# A nanobody against HPr, side chain by side chain

An aspartate sits on a strand of the phosphocarrier protein HPr from Bacillota, its negative charge just two residues from a lysine. Nearby are a loop serine and a nonpolar patch of helical leucine and isoleucines. This is the surface our nanobody faces.

Target sequence: MVEEKVIIVNDEGLHARPAARYLQEAIKYQCDITLIKDNVEYDGKSILSILSMGAFKGSEITIRCNGDDEKAALENLKDFIENELH

Starting nanobody: QVQLQESGGGLVQPGGSLRLSCAASGFISDDGFMSWVRQAPGEGREWVSSITDVLDLPYYADSVKGRFTIARDNVKNTLYLLMDSLKSDDTAVYYCAKRVASISRAGGRTYWGQGTQVTVSS

The predicted pose of the binder on its target:
């Protein structure tokens, strides 16, 4: 199990089209993915769960990955959220 | 409870085509997705393609884009993978998977079929 914190930097956060683009990256991995905001855990492979997070620009979230491809998933998703989410 | 059964695998020559089917039954969430995942001998599992429940949008691994097509028949509750232009690197056991999501919990649940063998002969 691995985890890292990221800060949401895009204007829309994890909503609408950015949330769908995030999900497209997340489903490539077989490991369990949990997003954590304000000590609440969300299913990182559920579009409704992601939309319910209220993760806007400036929000700090934790990405937790657990499974065989956990390290690759965390590295890619952290990079995606920091650099490609828009 | 979700049950998945794959079929349609077999032996095919390079450049050939196959259609895989996955019959699904049991509990179904409307915020999940179905996937095809393959495993070649001595290797880990490789994601091939997914289709979401909510948006019905297909996604493909780069290695199969333009050659494979995922489709779902919601009346028959059956997932398909249409494979064209098959290559020896496509040889693997192909698994159908269903991810059932939970909005109130971290982590959904994935159900797996038994797999169907696809062999592309050189």
């Amino acid at each position: 199990m691995v985890e890292e914190k990221v800060i949401i930097v895009n204007d829309e956060g994890l909503h609408a089209r950015p949330a769908a683009r995030y999900l497209q990256e997340a489903i490539k991995y077989q490991c369990d993915i949990t997003l954590i905001k304000d000590n609440v855990e969300y299913d990182g492979k559920s579009i409704l769960s992601i939309l319910s997070m209220g993760a806007f620009k400036g929000s700090e979230i934790t990405i937790r990955c657990n499974g065989d491809d956990e390290k690759a998933a965390l590295e890619n998703l952290k990079d995606f959220i920091e650099n490609e989410l828009h | 409870q979700v049950q998945l059964q794959e079929s349609g695998g077999g032996l095919v020559q390079p450049g050939g085509s196959l259609r895989l089917s996955c019959a699904a039954s049991g509990f179904i969430s409307d915020d999940g997705f179905m996937s095809w995942v393959r495993q070649a001998p001595g290797e880990g599992r490789e994601w091939v393609s997914s289709i979401t429940d909510v948006l019905d949008l297909p996604y493909y691994a780069d290695s199969v884009k333009g050659r494979f097509t995922i489709a779902r028949d919601n009346v028959k509750n059956t997932l398909y993978l249409l494979m064209d232009s098959l290559k020896s690197d496509d040889t693997a056991v192909y698994y159908c998977a269903k991810r059932v999501a939970s909005i109130s919990r971290a982590g959904g649940r994935t159900y797996w079929g038994q797999g169907t063998q696809v062999t592309v002969s050189s």

The structures here are modeled rather than measured, so read every effect on binding as a prediction. Numbering runs sequentially along each chain and follows no antibody scheme.

At the outset, binder R99 in CDR3 forms a salt bridge with that aspartate, target D43. In CDR1, binder D31 hydrogen-bonds to target S46, and binder F33 rests against target I27 and K45. Every swap is made in the binder, and each candidate is compared with the parent sequence, meaning the best design so far.

## CDR1 and the middle of CDR3

What is the net effect on binding of combining D31S, F33T and A106D?

Result: A large predicted loss.

In the parent, D31 engages target S46 and L48, F33 covers target I27 and K45, and A106 meets target T34 and E41. The candidate cannot be placed reliably. Shrinking two side chains and putting an acid near target E41 could each hurt, but we cannot separate their effects.

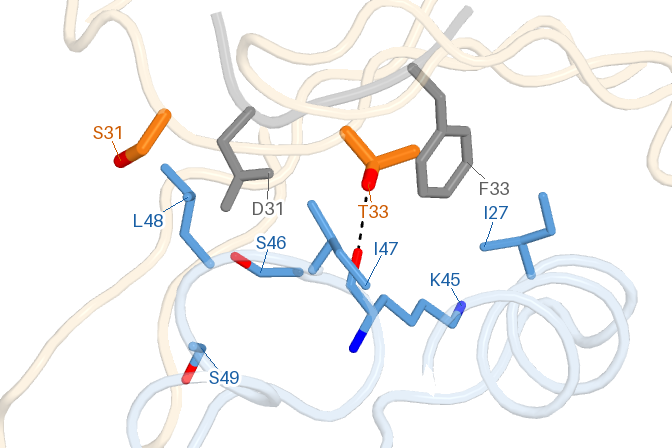
D31S and F33T near target I27, K45, S46 and L48, with old side chains gray, new ones orange and target residues blue. Here and below, any dashes link polar atoms that lie close in one sampled model; the text goes by what most predictions agree on, which may be fewer bonds.

What does R105T do to binding?

Result: Nothing notable; predicted binding holds steady.

The arginine only grazes target D43, and threonine finds no lasting partner, so there is probably little to lose. Binder A106 picks up target Y42, but we keep the parent.

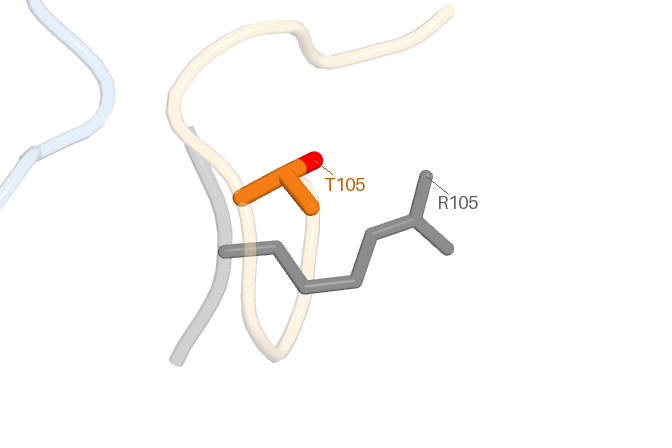
R105T, with no target residue near enough to be drawn.

## CDR3 around target D43

Does R99D leave the target more firmly bound?

Result: No, far less firmly, by prediction.

Arginine pairs with target D43 and lies along target K45. With aspartate, no dependable arrangement emerges, plausibly because attraction to target D43 becomes repulsion.

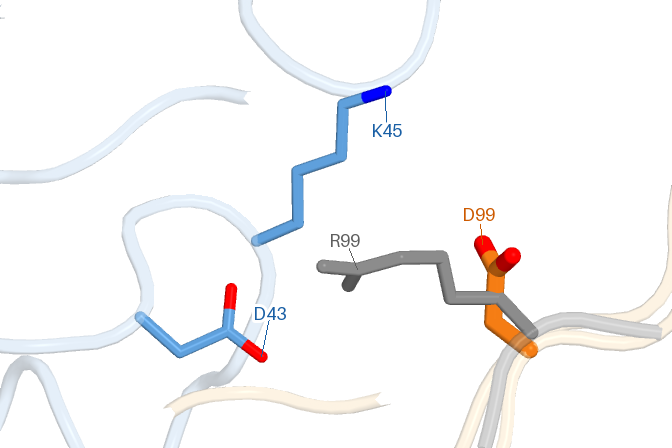
R99D laid onto the parent's pose, beside target D43 and K45.

After R105S and A106P, does the binder attach better?

Result: No, it is expected to attach about as before.

Neither new residue holds a steady contact, and binder G108 loses its backbone hydrogen bond to target D43. Gains elsewhere may compensate: binder V54 reaches target L48, and binder Y59 reaches target A20 and L23. The parent stays.

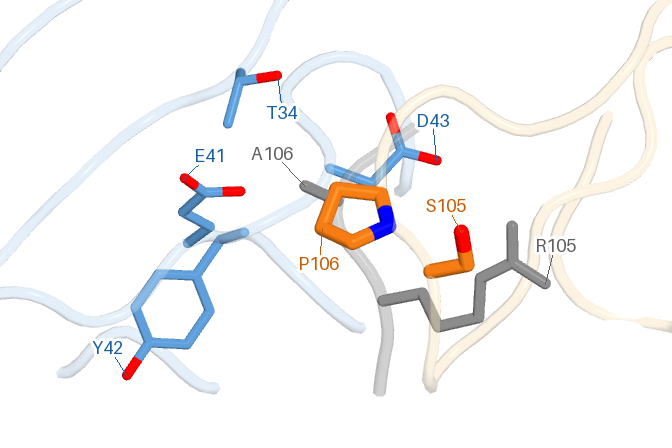
R105S and A106P with target T34, E41, Y42 and D43.

After R99H, how well does this nanobody bind?

Result: Probably about as well as before, the model suggests.

Histidine trades the salt bridge for a hydrogen bond to target D43 and still touches target K45, while binder A106 leaves target E41. A full positive charge seems dispensable here. We retain arginine.

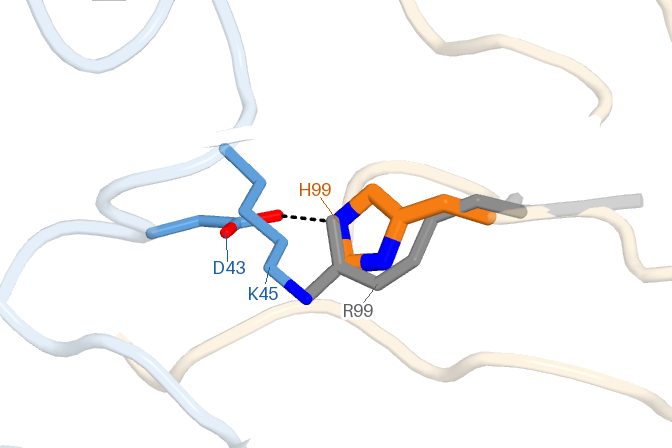
R99H beside target D43 and K45.

Does R99Y raise, lower or preserve binding?

Result: It raises predicted binding, and Y99 enters the parent sequence.

Tyrosine hydrogen-bonds to target D43 and packs against both D43 and K45. Binder V54 gains target I47 and L48, and binder Y59 bonds to target A20's backbone, although binder D31 loses its bond to target L48's backbone. A ring tipped with a hydroxyl may combine polar pairing and packing better than arginine or histidine does.

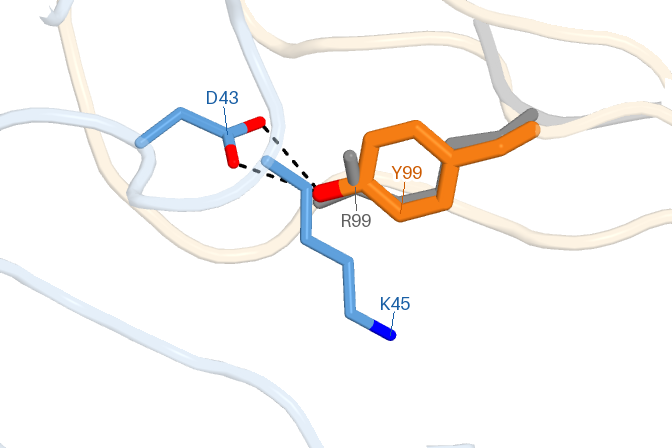
R99Y beside target D43 and K45.

## Around target I27 and K45

What is the net effect of F33Y?

Result: A net loss in computed binding, so F33 stays.

Both rings lie against target I27 and K45, and binder D31 even regains its bond to target L48's backbone. The contacts do not explain the loss, though the added hydroxyl may be costly to bury without a partner.

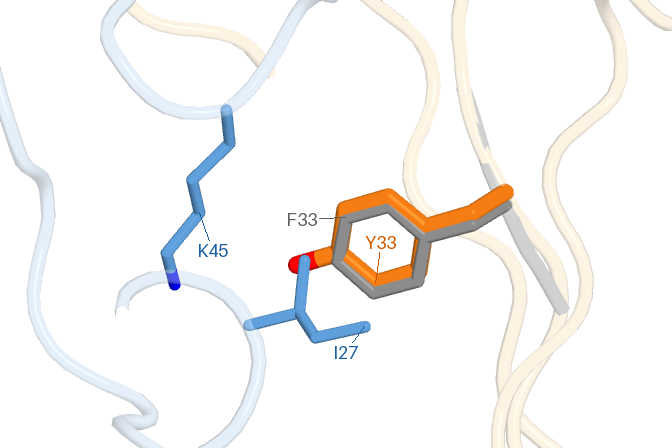
F33Y with target I27 and K45.

What do A101Y, S102H and G108D together do to binding?

Result: They weaken it in the model.

All three original residues only skim the target. Y101 now hydrogen-bonds to target D43 and presses on target D43, K45 and S46, while H102 has no stable partner and D108 brushes target K45. The binder also sits differently, so these new contacts may come at the expense of overall fit.

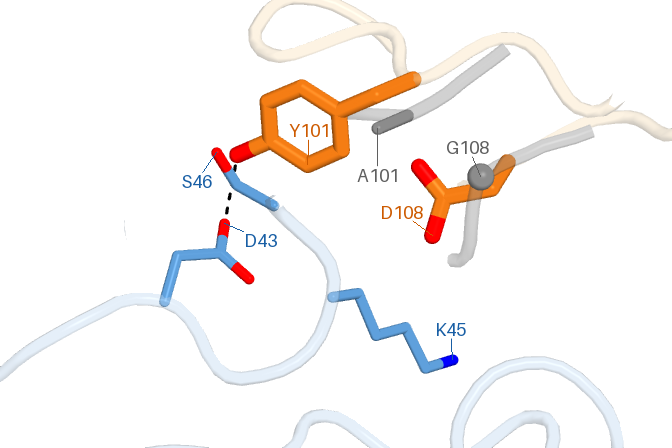
A101Y and G108D near target D43, K45 and S46, with the old binder laid onto the new pose.

## CDR2 and the target's helices

Do S50R and V54Y leave HPr more firmly bound?

Result: No, the predicted hold is much weaker.

In the parent, S50 sits against target I27, and V54 against target I47 and L48. The candidate yields no trustworthy placement. Two bulky replacements, one of them charged, may crowd this nonpolar surface.

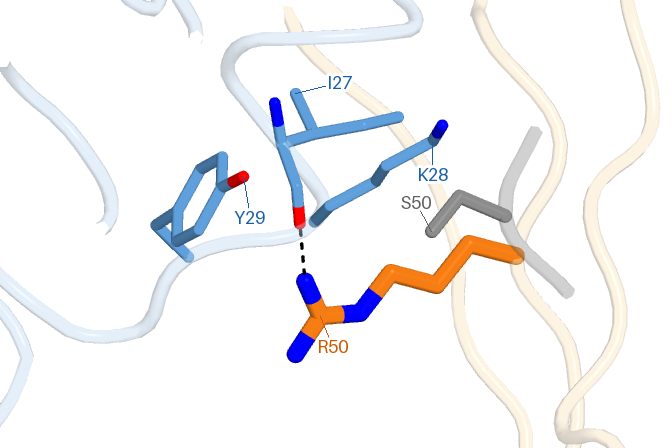
S50R with target I27, K28 and Y29.

After V54L, does the binder attach better?

Result: Yes, it is predicted to, and we carry L54 forward.

Valine touches target I47 and L48, whereas leucine touches only L48. Binder Y59 also loses its bond to target A20, and binder A106 leaves target T34. These losses do not explain a gain; perhaps leucine's longer, flexible side chain fits target L48 more comfortably.

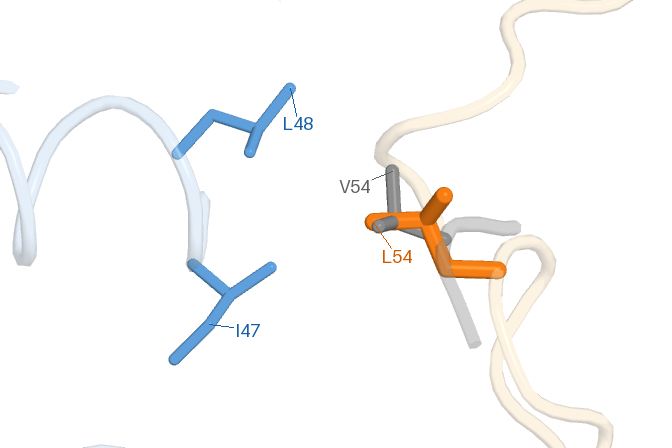
V54L beside target I47 and L48.

After Y59K, how well does the nanobody bind?

Result: Probably about as well as its parent, by prediction.

Tyrosine's packing on target Q24 and I27 gives way to a salt bridge with target E25. Neighboring binder residues gain contacts with target A20, Q24 and I47, while binder W112 leaves target Q30. It looks like an even trade, and Y59 remains.

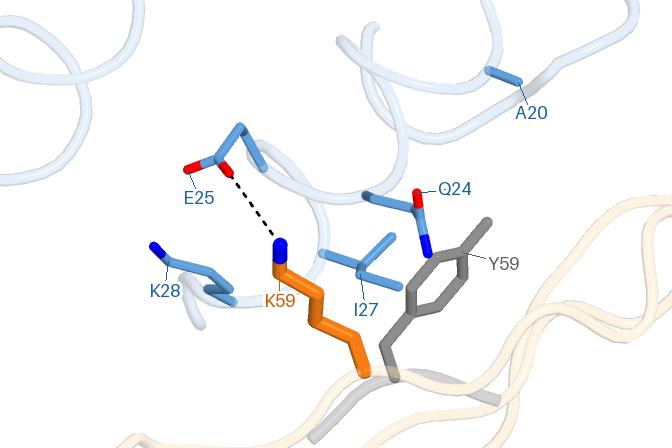
Y59K among target Q24, E25, I27 and K28.

## The stretch from target D43 to L48

Does the combination Y99R, A101D and S102G raise, lower or preserve binding?

Result: It sharply lowers predicted binding.

R99 restores the salt bridge to target D43 but lies near the positive target K45. D101 hydrogen-bonds to target S46 but lies near the negative target D43, and G102 has no steady contact. Meanwhile binder D31 loses its hold on target S46. Repulsion and that lost bond are both plausible causes.

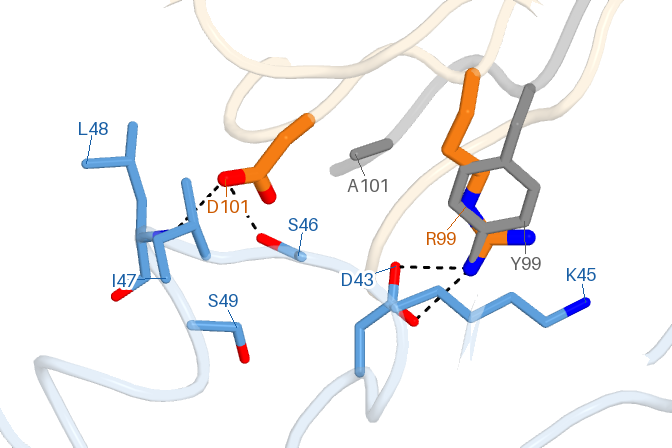
Y99R and A101D with target D43, K45 and S46.

What is the net effect of L54Y?

Result: A net loss in modeled binding.

Leucine's contact with target L48 is replaced by tyrosine's with target I47. This patch seems to prefer an aliphatic side chain to a large ring with a polar tip.

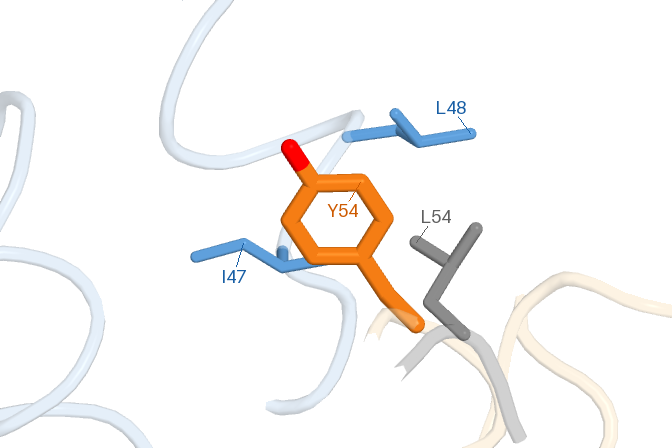
L54Y beside target I47 and L48.

What do D31Y and S102R do to binding?

Result: They are predicted to weaken it.

Y31 still touches target L48 but lacks aspartate's hydrogen bonds to target S46 and the backbone of target I47. R102 scarcely reaches the target. Binder A101 gains contact with target S46, apparently too little to compensate.

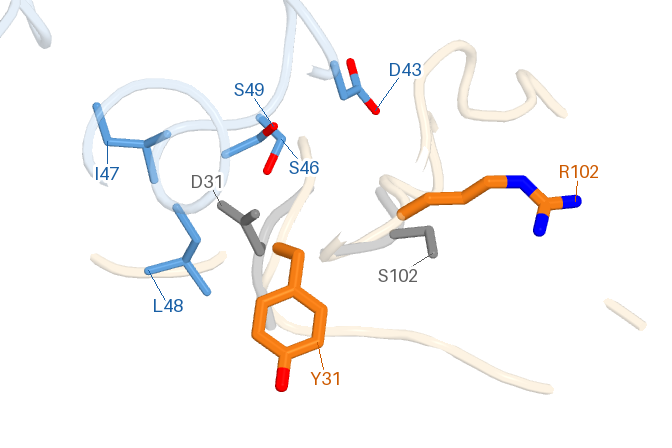
D31Y and S102R with target D43, S46, I47 and L48.

Do D31L and S102R leave the target more firmly bound than the parent does?

Result: No, less firmly in the model.

Leucine likewise keeps target L48 and forfeits both hydrogen bonds, while R102 merely brushes target D43. Aspartate suits the start of a helix, where backbone NH groups need acceptors, and its removal could explain both losses. Since both candidates share S102R, however, neither isolates position 31.

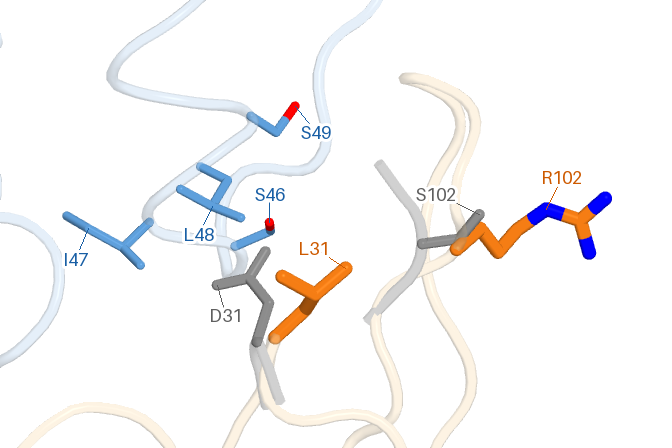
D31L and S102R with target S46, I47, L48 and S49.

After A101T, does the binder attach better?

Result: No, computed binding is about as before.

Alanine hovers at the edge of target D43 and S46, and threonine settles against S46. The closer contact brings no clear benefit, so the parent is unchanged.

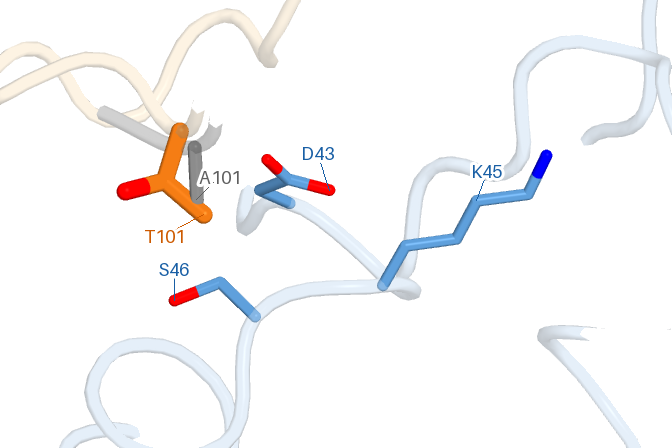
A101T near target D43, K45 and S46.

## The target's strands and the interface rim

After A101P and G107V, how well does the nanobody bind?

Result: Probably better, the model suggests, and both swaps join the parent.

Where alanine and glycine make only glancing contact, P101 packs against target S46 and V107 against target D32. Added surface and a stiffer CDR3 may both help. Threonine also reaches target S46 without a gain, so that contact alone is an unlikely explanation.

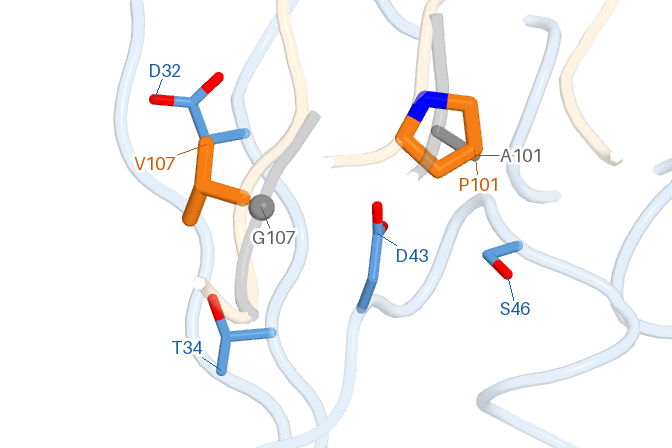
A101P and G107V with target D32, T34, D43 and S46.

Do D30R, D53F and A106P raise, lower or preserve binding?

Result: They raise predicted binding, and all three are kept.

Binder positions 30 and 53 have no lasting target contact before or after, and P106 meets target E41 and Y42 as alanine does. The gains lie elsewhere: binder D31 bonds to target I47's backbone, binder L54 touches target I47, and binder L55 touches target A20. The loops may be subtly reshaped, but no single swap earns the credit.

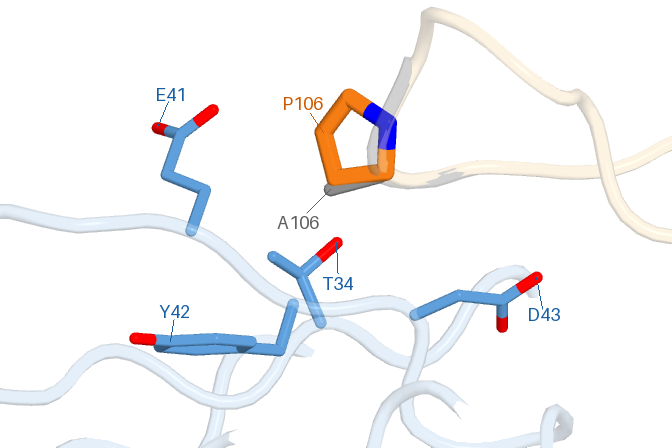
A106P with target T34, E41, Y42 and D43.

## The whole interface

This candidate is the best overall, and is predicted to bind far better than the start, with a confidently modeled interface. It carries D30R, D53F, V54L, R99Y, A101P, A106P and G107V.

Final nanobody: QVQLQESGGGLVQPGGSLRLSCAASGFISRDGFMSWVRQAPGEGREWVSSITFLLDLPYYADSVKGRFTIARDNVKNTLYLLMDSLKSDDTAVYYCAKYVPSISRPVGRTYWGQGTQVTVSS

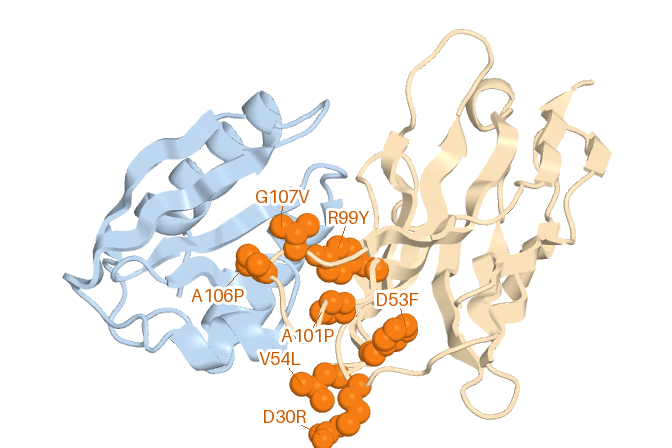
The final complex, with HPr pale blue, the nanobody pale orange and side chains that differ from the start as orange spheres.

So what does HPr want from a binder? The predictions favor tyrosine at binder position 99, hydrogen-bonding to target D43 while packing against target K45. They favor aspartate at 31, accepting hydrogen bonds from target S46 and the adjoining backbone. Nonpolar partners suit the helices: phenylalanine at 33 for target I27, and leucine at 54 for target I47 and L48. Prolines at binder positions 101 and 106 and valine at 107 complete the rim, though their support comes only from combined swaps.

The predictions argue against an acid facing target D43, against tyrosine at binder position 33 or 54 and, less directly, against giving up the hydrogen bonds of binder D31.